# Designing a minibinder for a DUF4377 domain-containing protein

The target was a DUF4377 domain-containing protein from Alteromonadales.

Target sequence: MHTRIVLLLITSFLIISCDDDNNTSSLETKTLASYKRPCVGVSQQLCFITQDGDVDSYLYDSIEGFDFVWGHTYQLSLKVTKVIDPPADASSIKYSIENIISDIEDPFNTSYEYELVELLDWTFTKESGVYYFLGQPFECQTDVDCDGLVNLNNSGGLVNLTFEYIGNGQITLVQWN

Starting design, a minibinder of 77 residues: QKIKLRDITPEDMERLMEQFLERIRFAKRQGDDEAVEQIIERFRRILEEYARENGEDEEGIGELIELLMEEVEEILQ

This is the structural model for those sequences.
């Protein structure tokens, strides 16, 4: 009787499937921080920050079908497709959303700090009364000189920034210098 | 209100150098030699201005640029 129990356990391990190494696409799990960071790929942009244990990394690529909301930490299942013979300047990898595994919102007043940010051609803009930080809309806290910041855009200068989370995917600039 | 270069600490300047080195690595991976040259020149000017505003003479400025170029050459190998 005991000998058959051991054989059943051995046969259970043989059912585990192997990876398909000929696949041009695969599934990956990634954790995204609740914030983006300025980075320079082809141009200055906001990069996703992937978190793998204690290691943070920039992700320059977009994620097709995924709408990032600031202040939310995501765990995603992504379809990763290798692009054969990509055009010049195009990424050899394409990410698309398969599933949102978890979505955890930051507390109100969570702080996002950025040091030594270059003021390049679109770092800070104002369009139709709305302020943008590399395409991210932000509110301007009372007594913060956000128009002065926009006027310094494209100067090649450096600034430190502090944003705070104010809920619903929205951030406010609370200090810059 | 923007940061004055003379007020940047050596630690902050090192962080800024790391940001520029990463830009160079990205441009190198893309095979964009013109971007590599432009990024190097941009940071070289920042570092020179920083050094001058902190009272470095031409010898001290030259030493800082030499250290930068050693880091850049290691990336471009």
């Amino acid at each position: 009787m005991h000998t058959r129990i051991v054989l059943l356990l051995i046969t259970s391990f043989l059912i585990i499937s192997c990876d398909d190494d000929n696949n041009t696409s695969s599934l990956e799990t990634k954790t995204l921080a609740s914030y983006k960071r300025p980075c320079v790929g082809v141009s200055q942009q906001l990069c996703f920050i992937t978190q793998d244990g204690d290691v943070d990394s920039y992700l320059y690529d977009s994620i097709e079908g995924f709408d990032f909301v600031w202040g939310h930490t995501y765990q995603l299942s992504l379809k990763v497709t290798k692009v054969i013979d990509p055009p010049a300047d195009a990424s050899s990898i394409k990410y698309s959303i398969e599933n949102i595994i978890s979505d955890i919102e930051d507390p109100f007043n969570t702080s996002y700090e950025y040091e030594l940010v270059e003021l390049l051609d679109w770092t800070f803009t104002k369009e139709s009364g709305v302020y943008y930080f590399l395409g991210q809309p932000f509110e301007c806290q009372t007594d913060v000189d956000c128009d002065g910041l926009v006027n310094l855009n494209n100067s090649g200068g450096l600034v430190n920034l502090t944003f705070e989370y104010i809920g619903n995917g929205q951030i406010t600039l609370v200090q810059w210098n | 209100q923007k940061i004055k270069l003379r007020d940047i600490t050596p630690e902050d300047m090192e962080r800024l150098m790391e940001q520029f080195l990463e830009r160079i690595r990205f441009a190198k991976r893309q095979g964009d030699d013109e971007a590599v040259e432009q990024i190097i020149e941009r940071f070289r000017r920042i570092l020179e201005e920083y050094a001058r505003e902190n009272g470095e003479d031409e010898e001290g400025i030259g030493e800082l640029i030499e250290l930068l170029m050693e880091e850049v050459e290691e990336i471009l190998q």

Every structure and every judgment about binding here came from computation, and none from experiment.

## The binder's helices and the target's acidic residues

The variant Q30E performed about as well as the starting design in silico and was not kept. Gln30, in the binder's first helix, had only grazed the target's Asp89, and the glutamate made no lasting contact. The position appeared too peripheral for an added negative charge to matter much.

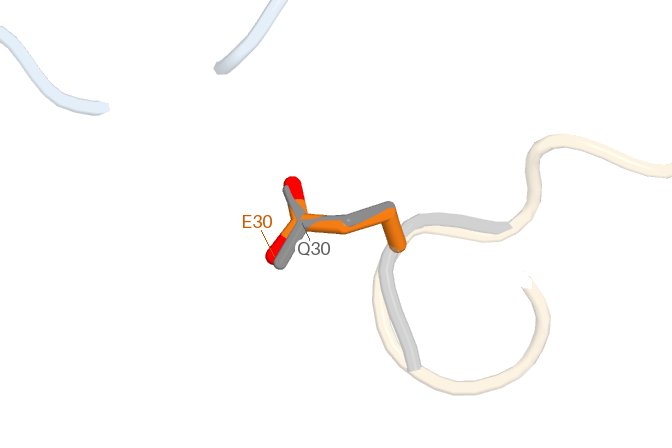
Q30E, with the old binder laid onto the new pose, the old side chain in gray and the new one in orange; target residues, blue in these close-ups, lie too far away to be drawn. Only one of the repeated predictions is pictured each time, with dashes for its possible hydrogen bonds; the discussion ignores those that don't recur across predictions.

D12E+R42Q underperformed the starting design in silico. The binder's Asp12, in the first helix, had sat near the like-charged Glu115 of the target, and a glutamate preserved that mismatch. Arg42, in the second helix, had formed a salt bridge with the target's Glu118 and a hydrogen bond to the backbone of Gly156. The variant could not be placed reliably on the target. Losing the salt bridge was a plausible cause, since glutamine carries no charge, but the two changes were not separated.

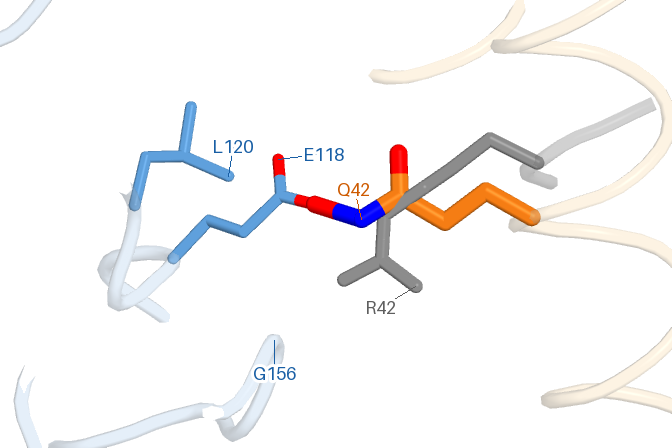
R42Q with the target's Glu118, Leu120 and Gly156.

K2A+I3V+R42F fell far short of the starting design in silico, and its position on the target was uncertain. In the binder's N-terminal loop, Lys2 had rested against the target's Gly157. Ile3 had made a backbone hydrogen bond with the target's Leu158 while touching Leu158, Val159 and Asn160. The variant shortened both side chains and put an uncharged ring where Arg42 had paired with the target's Glu118, so no single change could be blamed.

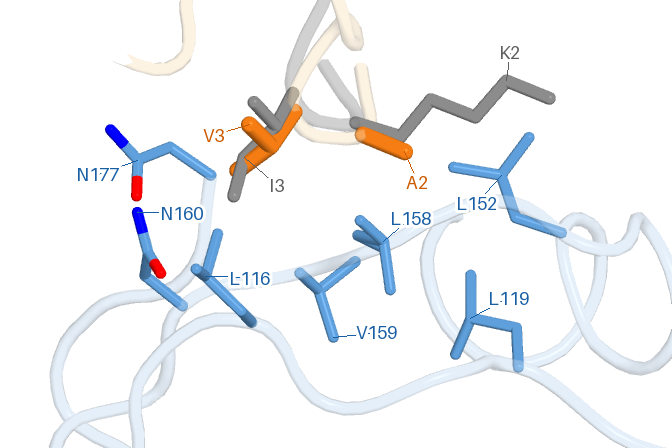
I3V and K2A among target residues including Leu116, Leu152, Leu158 and Val159.

## The N-terminal loop and the helical face

I3L left in silico performance essentially unchanged, so the starting design stayed in place. Leucine kept the backbone hydrogen bond with the target's Leu158 and the contacts with Leu158 and Val159, while trading Asn160 for Asn177. A backbone bond does not require one particular side chain, and this site seemed to accept either aliphatic shape.

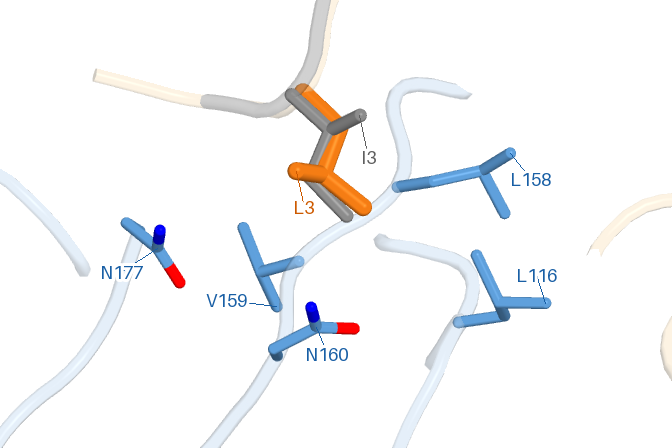
I3L with the target's Leu116, Leu158, Val159, Asn160 and Asn177.

R44H outperformed the starting design in silico and became the best design so far. Neither arginine nor histidine at this second-helix position was in regular contact with the target. The new interactions appeared in the binder's first helix, where Glu22 lay against the target's Tyr58 and formed a hydrogen bond with Tyr60. The change may have altered how the helices settled, but local contacts did not explain the gain.

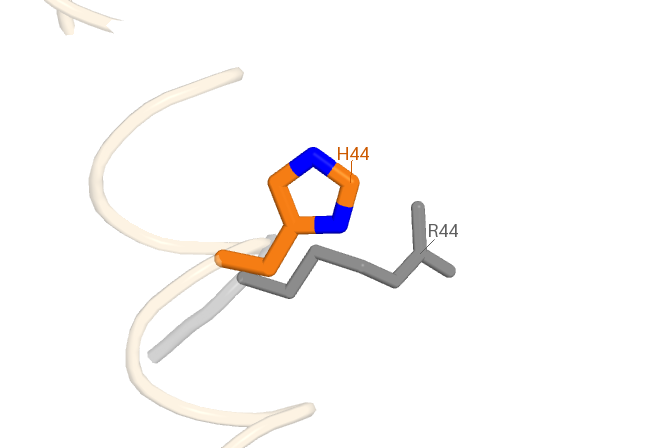
R44H, with no target residue near enough to be drawn.

With F26I, the variant underperformed the best design so far in silico. Phe26, in the binder's first helix, had covered the target's Gly41 and Tyr60, whereas isoleucine reached only Tyr60. The binder's Glu22 also lost its hold on the target's Tyr58 and Tyr60. Glycine leaves its backbone exposed, and a broad, flat ring probably covered that surface better than a branched chain could.

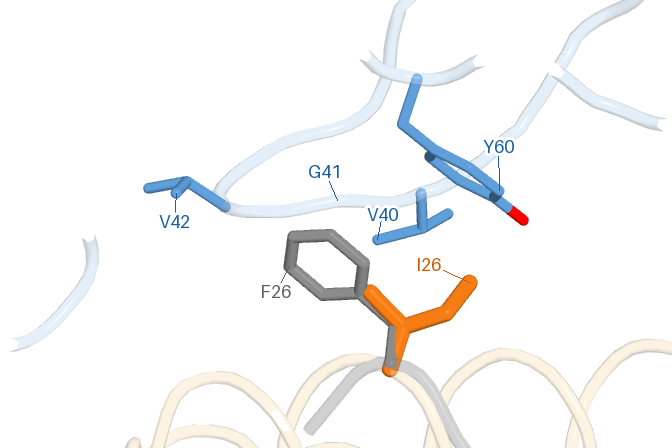
F26I with the target's Val40, Gly41, Val42 and Tyr60.

F20N underperformed the best design so far by a wide margin in silico, and no dependable binding arrangement emerged. Phe20, also in the first helix, had only brushed the target's Glu118, too little contact to explain such a loss. The ring may have supported the binder's own fold, a role that suits a small, polar asparagine poorly.

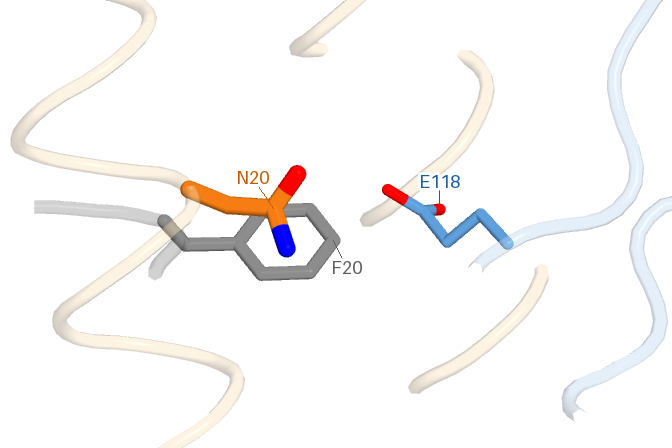
F20N beside the target's Glu118.

## The target's strands around Leu116 and Leu158

I3V+D12Q+Q19R outperformed the best design so far in silico, and all three changes were carried forward alongside R44H. In the preceding model, the binder's Ile3 had touched the target's Leu158 and Val159. Valine kept those contacts, added Leu116 and restored the backbone hydrogen bond with Leu158. Neutral Gln12 replaced the like-charge encounter with the target's Glu115 by a hydrogen bond. In the first helix, Gln19 had bonded to the backbone of the target's Glu115, and the longer arginine reached the backbone of Leu116 as well.

Elsewhere, the binder's Lys2 gained contact with the target's Leu119, while Leu16 parted from Leu158 and Glu22 from Tyr58 and Tyr60. Less negative charge facing an acidic strand was a reasonable explanation for the gain, although the credit belonged to the set.

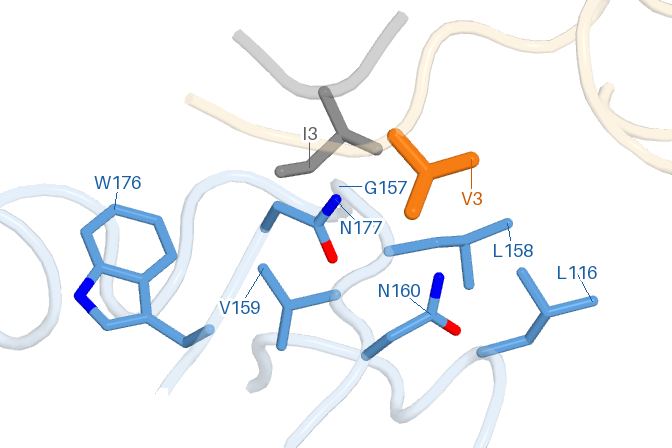
I3V among target residues including Leu116, Gly157, Leu158 and Val159.

F20N, made on this updated design, again underperformed heavily in silico. The binder's Phe20 had lain against the target's Glu118, which asparagine scarcely reached. Arg42 picked up the target's Leu120, but Lys2 lost Leu119, and Phe26 lost Gly41 and Val42. Losses so far apart fitted the idea that Phe20 helped hold the binder in shape.

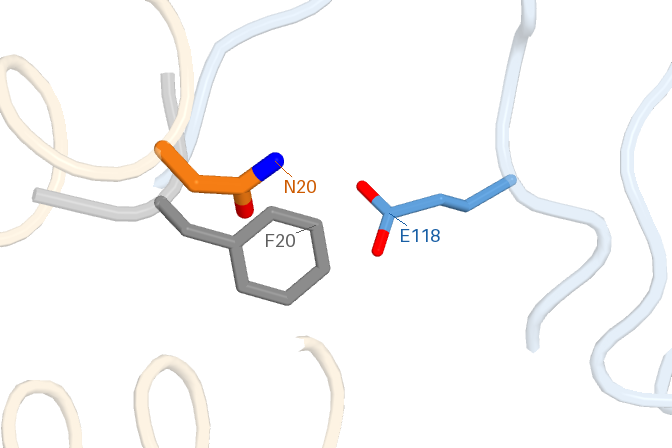
F20N in the updated design, beside the target's Glu118.

I8T+L16R+E22L did far worse in silico than the best design so far, with no trustworthy placement on the target. The binder's Ile8, in the N-terminal loop, and Leu16, in the first helix, had both pressed against the target's Leu116, while Glu22 had just skimmed Tyr60. Surrounding a leucine with a hydroxyl group and a positive charge probably spoiled a hydrophobic cluster, though this variant could not apportion the loss.

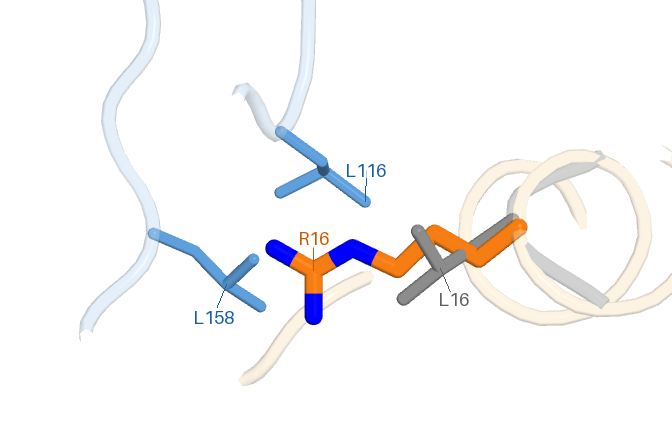
L16R with the target's Leu116 and Leu158, the variant laid onto the earlier design's pose.

K2L+I8V outperformed the best design so far in silico and took its place. The binder's Lys2 had touched the target's Leu119, Leu152 and Gly157, and leucine retained Leu152 and Gly157. Val8 met the target's Leu116 as isoleucine had. The binder's Arg42 no longer nestled against the target's Gly156, so added contacts did not account for the gain. An uncharged side chain may have suited the nonpolar surroundings of position 2, but neither change was tested alone.

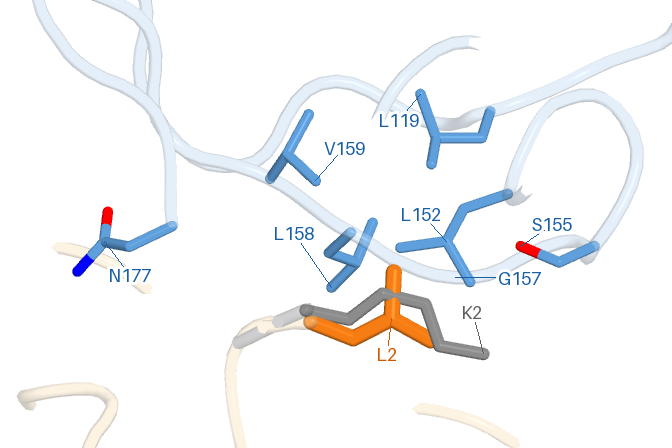
K2L among target residues including Leu119, Leu152, Gly157 and Leu158.

## The ends of the interface

Q12N+R19F+R29Y badly underperformed the best design so far in silico, and the binder adopted a different pose. Gln12 had made light contact with the target's Glu115 and Leu116, and Arg19 had hydrogen-bonded to their backbone. Neither replacement stayed in touch with the target, and a phenylalanine side chain cannot donate such bonds. Farther along the first helix, Arg29 had grazed the target's Tyr60, whereas tyrosine lay against Leu59, Tyr60 and Asp61 and hydrogen-bonded to Asp61. These new contacts apparently did not make up for leaving the original arrangement.

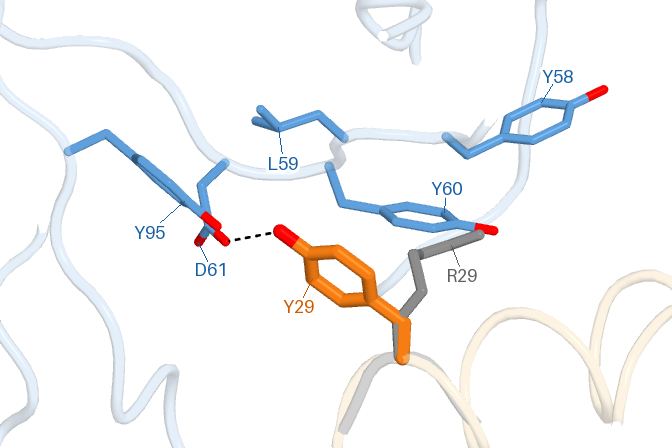
R29Y with target residues including Leu59, Tyr60 and Asp61, the old binder laid onto the new pose.

Q1S roughly matched the best design so far in silico and was not adopted. Glutamine and serine at the binder's N-terminus both made only glancing contact with the target's Trp176 and Asn177, which suggested that this side chain contributed little.

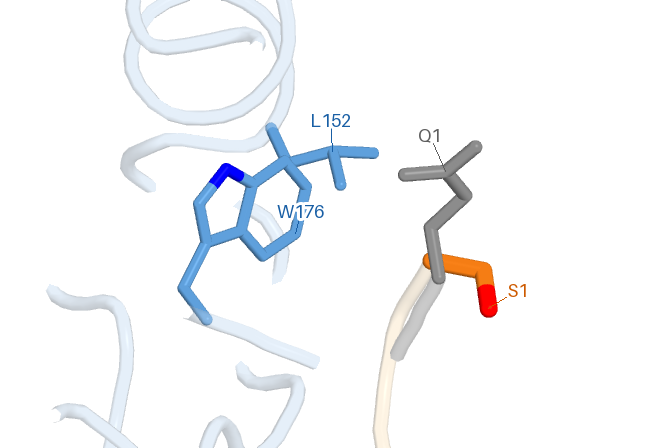
Q1S with the target's Leu152 and Trp176.

## The two helices and the target's Glu115 to Glu118 strand

I39T outperformed the best design so far in silico and was carried forward. Position 39, in the binder's second helix, had no persistent target contact with either side chain. The binder's Gln1 gained a backbone hydrogen bond to the target's Asn177, but the contacts did not reveal how the distant threonine brought this about.

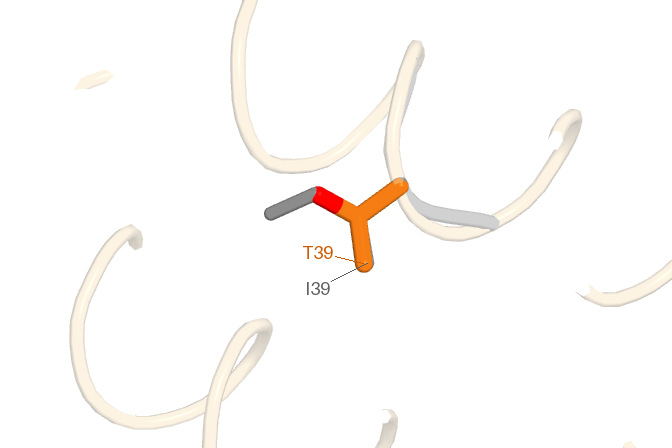
I39T, with the old binder laid onto the new pose and no target residue close enough to draw.

For E14N+R25L+R42Y, the result was severe underperformance in silico against the best design so far. Positions 14 and 25, in the binder's first helix, stayed clear of the target before and after. Tyr42 kept the hydrogen bond to the backbone of the target's Gly156 and leaned on Glu118, but could not reproduce the arginine's salt bridge. The binder moved on the target, and its Gln1 lost the bond to the target's Asn177. The missing charge pair was the likeliest cause, though the other changes could have contributed.

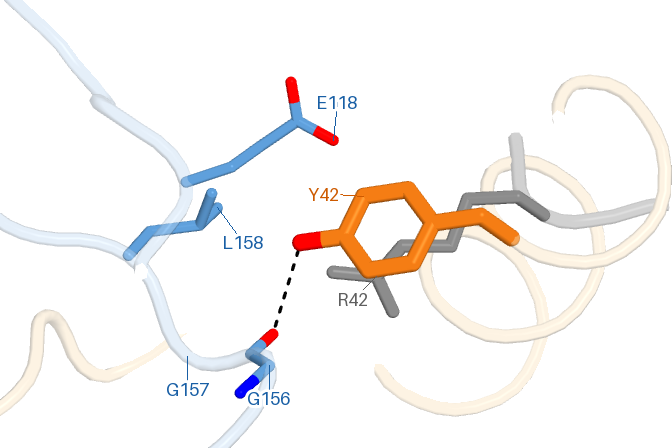
R42Y with the target's Glu118, Gly156, Gly157 and Leu158.

L16R on its own greatly underperformed the best design so far in silico. The binder's Leu16 had sat against the target's Leu116, and with arginine there the complex could no longer be modelled with confidence. This isolated one change from I8T+L16R+E22L and showed that it could cause a large predicted loss by itself. A charged group is costly to bury beside a leucine, which probably explained the result.

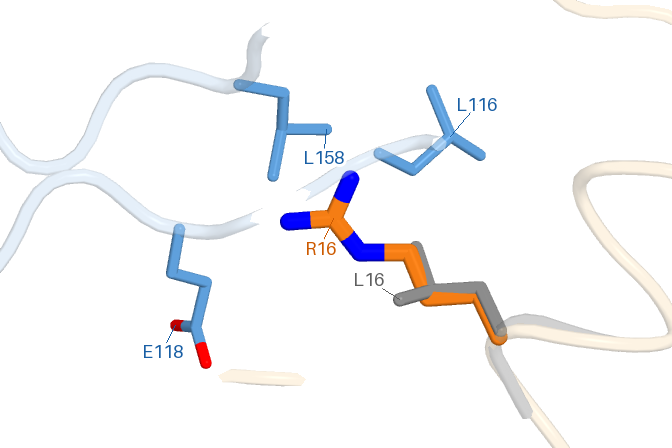
L16R with the target's Leu116, Glu118 and Leu158, the variant laid onto the earlier design's pose.

R15E+E18R+R42E trailed far behind the best design so far in silico, and the binder slid from its earlier position. Arg15, in the first helix, had formed a salt bridge with the target's Glu115, while its replacement made no stable contact. Glu42 lost the arginine's bonds to the target's Glu118 and Gly156 and set a negative charge near Glu118. The binder's position 18 stayed off the interface in both forms. Reversing the charges opposite the target's glutamates most likely drove the loss.

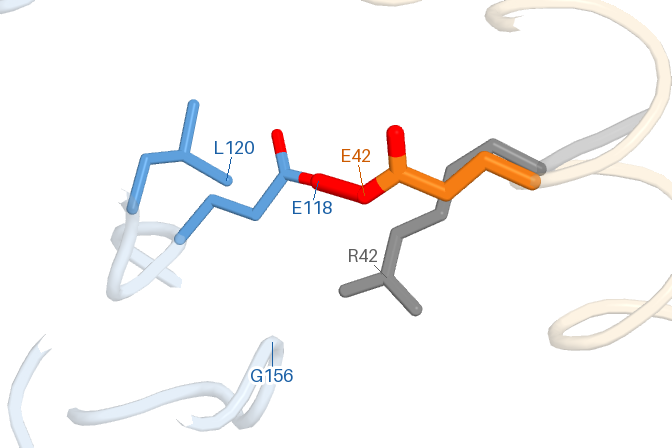
R42E with the target's Glu118, Leu120 and Gly156.

E14H neither outperformed nor underperformed the best design so far to any clear degree in silico, and was set aside. Neither side chain at this first-helix position engaged the target consistently, as would be expected of an exposed site.

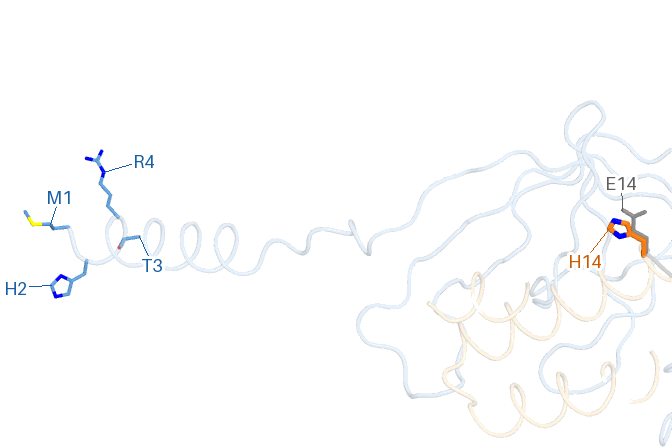
E14H with the target's Met1, His2, Thr3 and Arg4.

## The whole interface

The best design overall carried K2L+I3V+I8V+D12Q+Q19R+I39T+R44H. It far outperformed the starting design in silico, and its interface was predicted with confidence.

Final sequence: QLVKLRDVTPEQMERLMERFLERIRFAKRQGDDEAVEQTIERFHRILEEYARENGEDEEGIGELIELLMEEVEEILQ

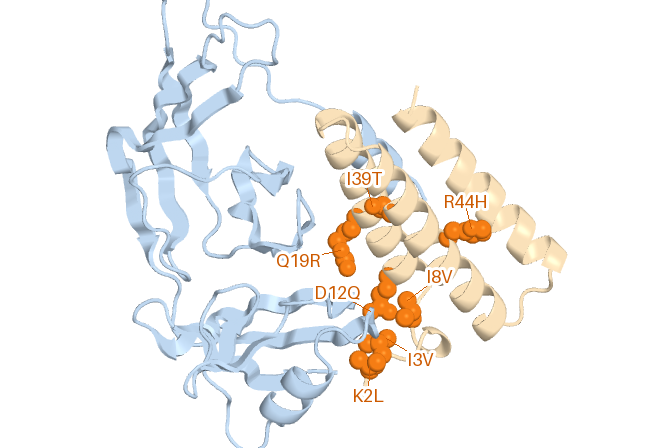
The final complex, with the target in pale blue, the binder in pale orange and the side chains that differ from the start as orange spheres.

Against this target, the predictions favored aliphatic side chains at binder positions 2, 3, 8 and 16. Leu2 met the target's Leu152 and Gly157, Val3 lay along Leu158 and Val159 with a backbone hydrogen bond to Leu158, and Val3, Val8 and Leu16 gathered around Leu116. They also favored phenylalanine at position 26, covering the target's Gly41, Val42 and Tyr60, and at position 20, probably for structural support. Nearby, the binder's Glu22 contacted the target's Tyr58 and Tyr60 in the final model.

Opposite the target's acidic strand, the predictions favored positive charges and hydrogen-bond donors: Arg15 and neutral Gln12 for Glu115, Arg19 for the backbone of Glu115 and Leu116, and Arg23 and Arg42 for Glu118. Every variant that replaced Arg42 underperformed, although each carried other changes too. His44 and Thr39 were favored without touching the target, for reasons that remained unclear.

The predictions argued against arginine at position 16, asparagine at 20, isoleucine at 26, and acidic side chains facing the target's Glu115 and Glu118.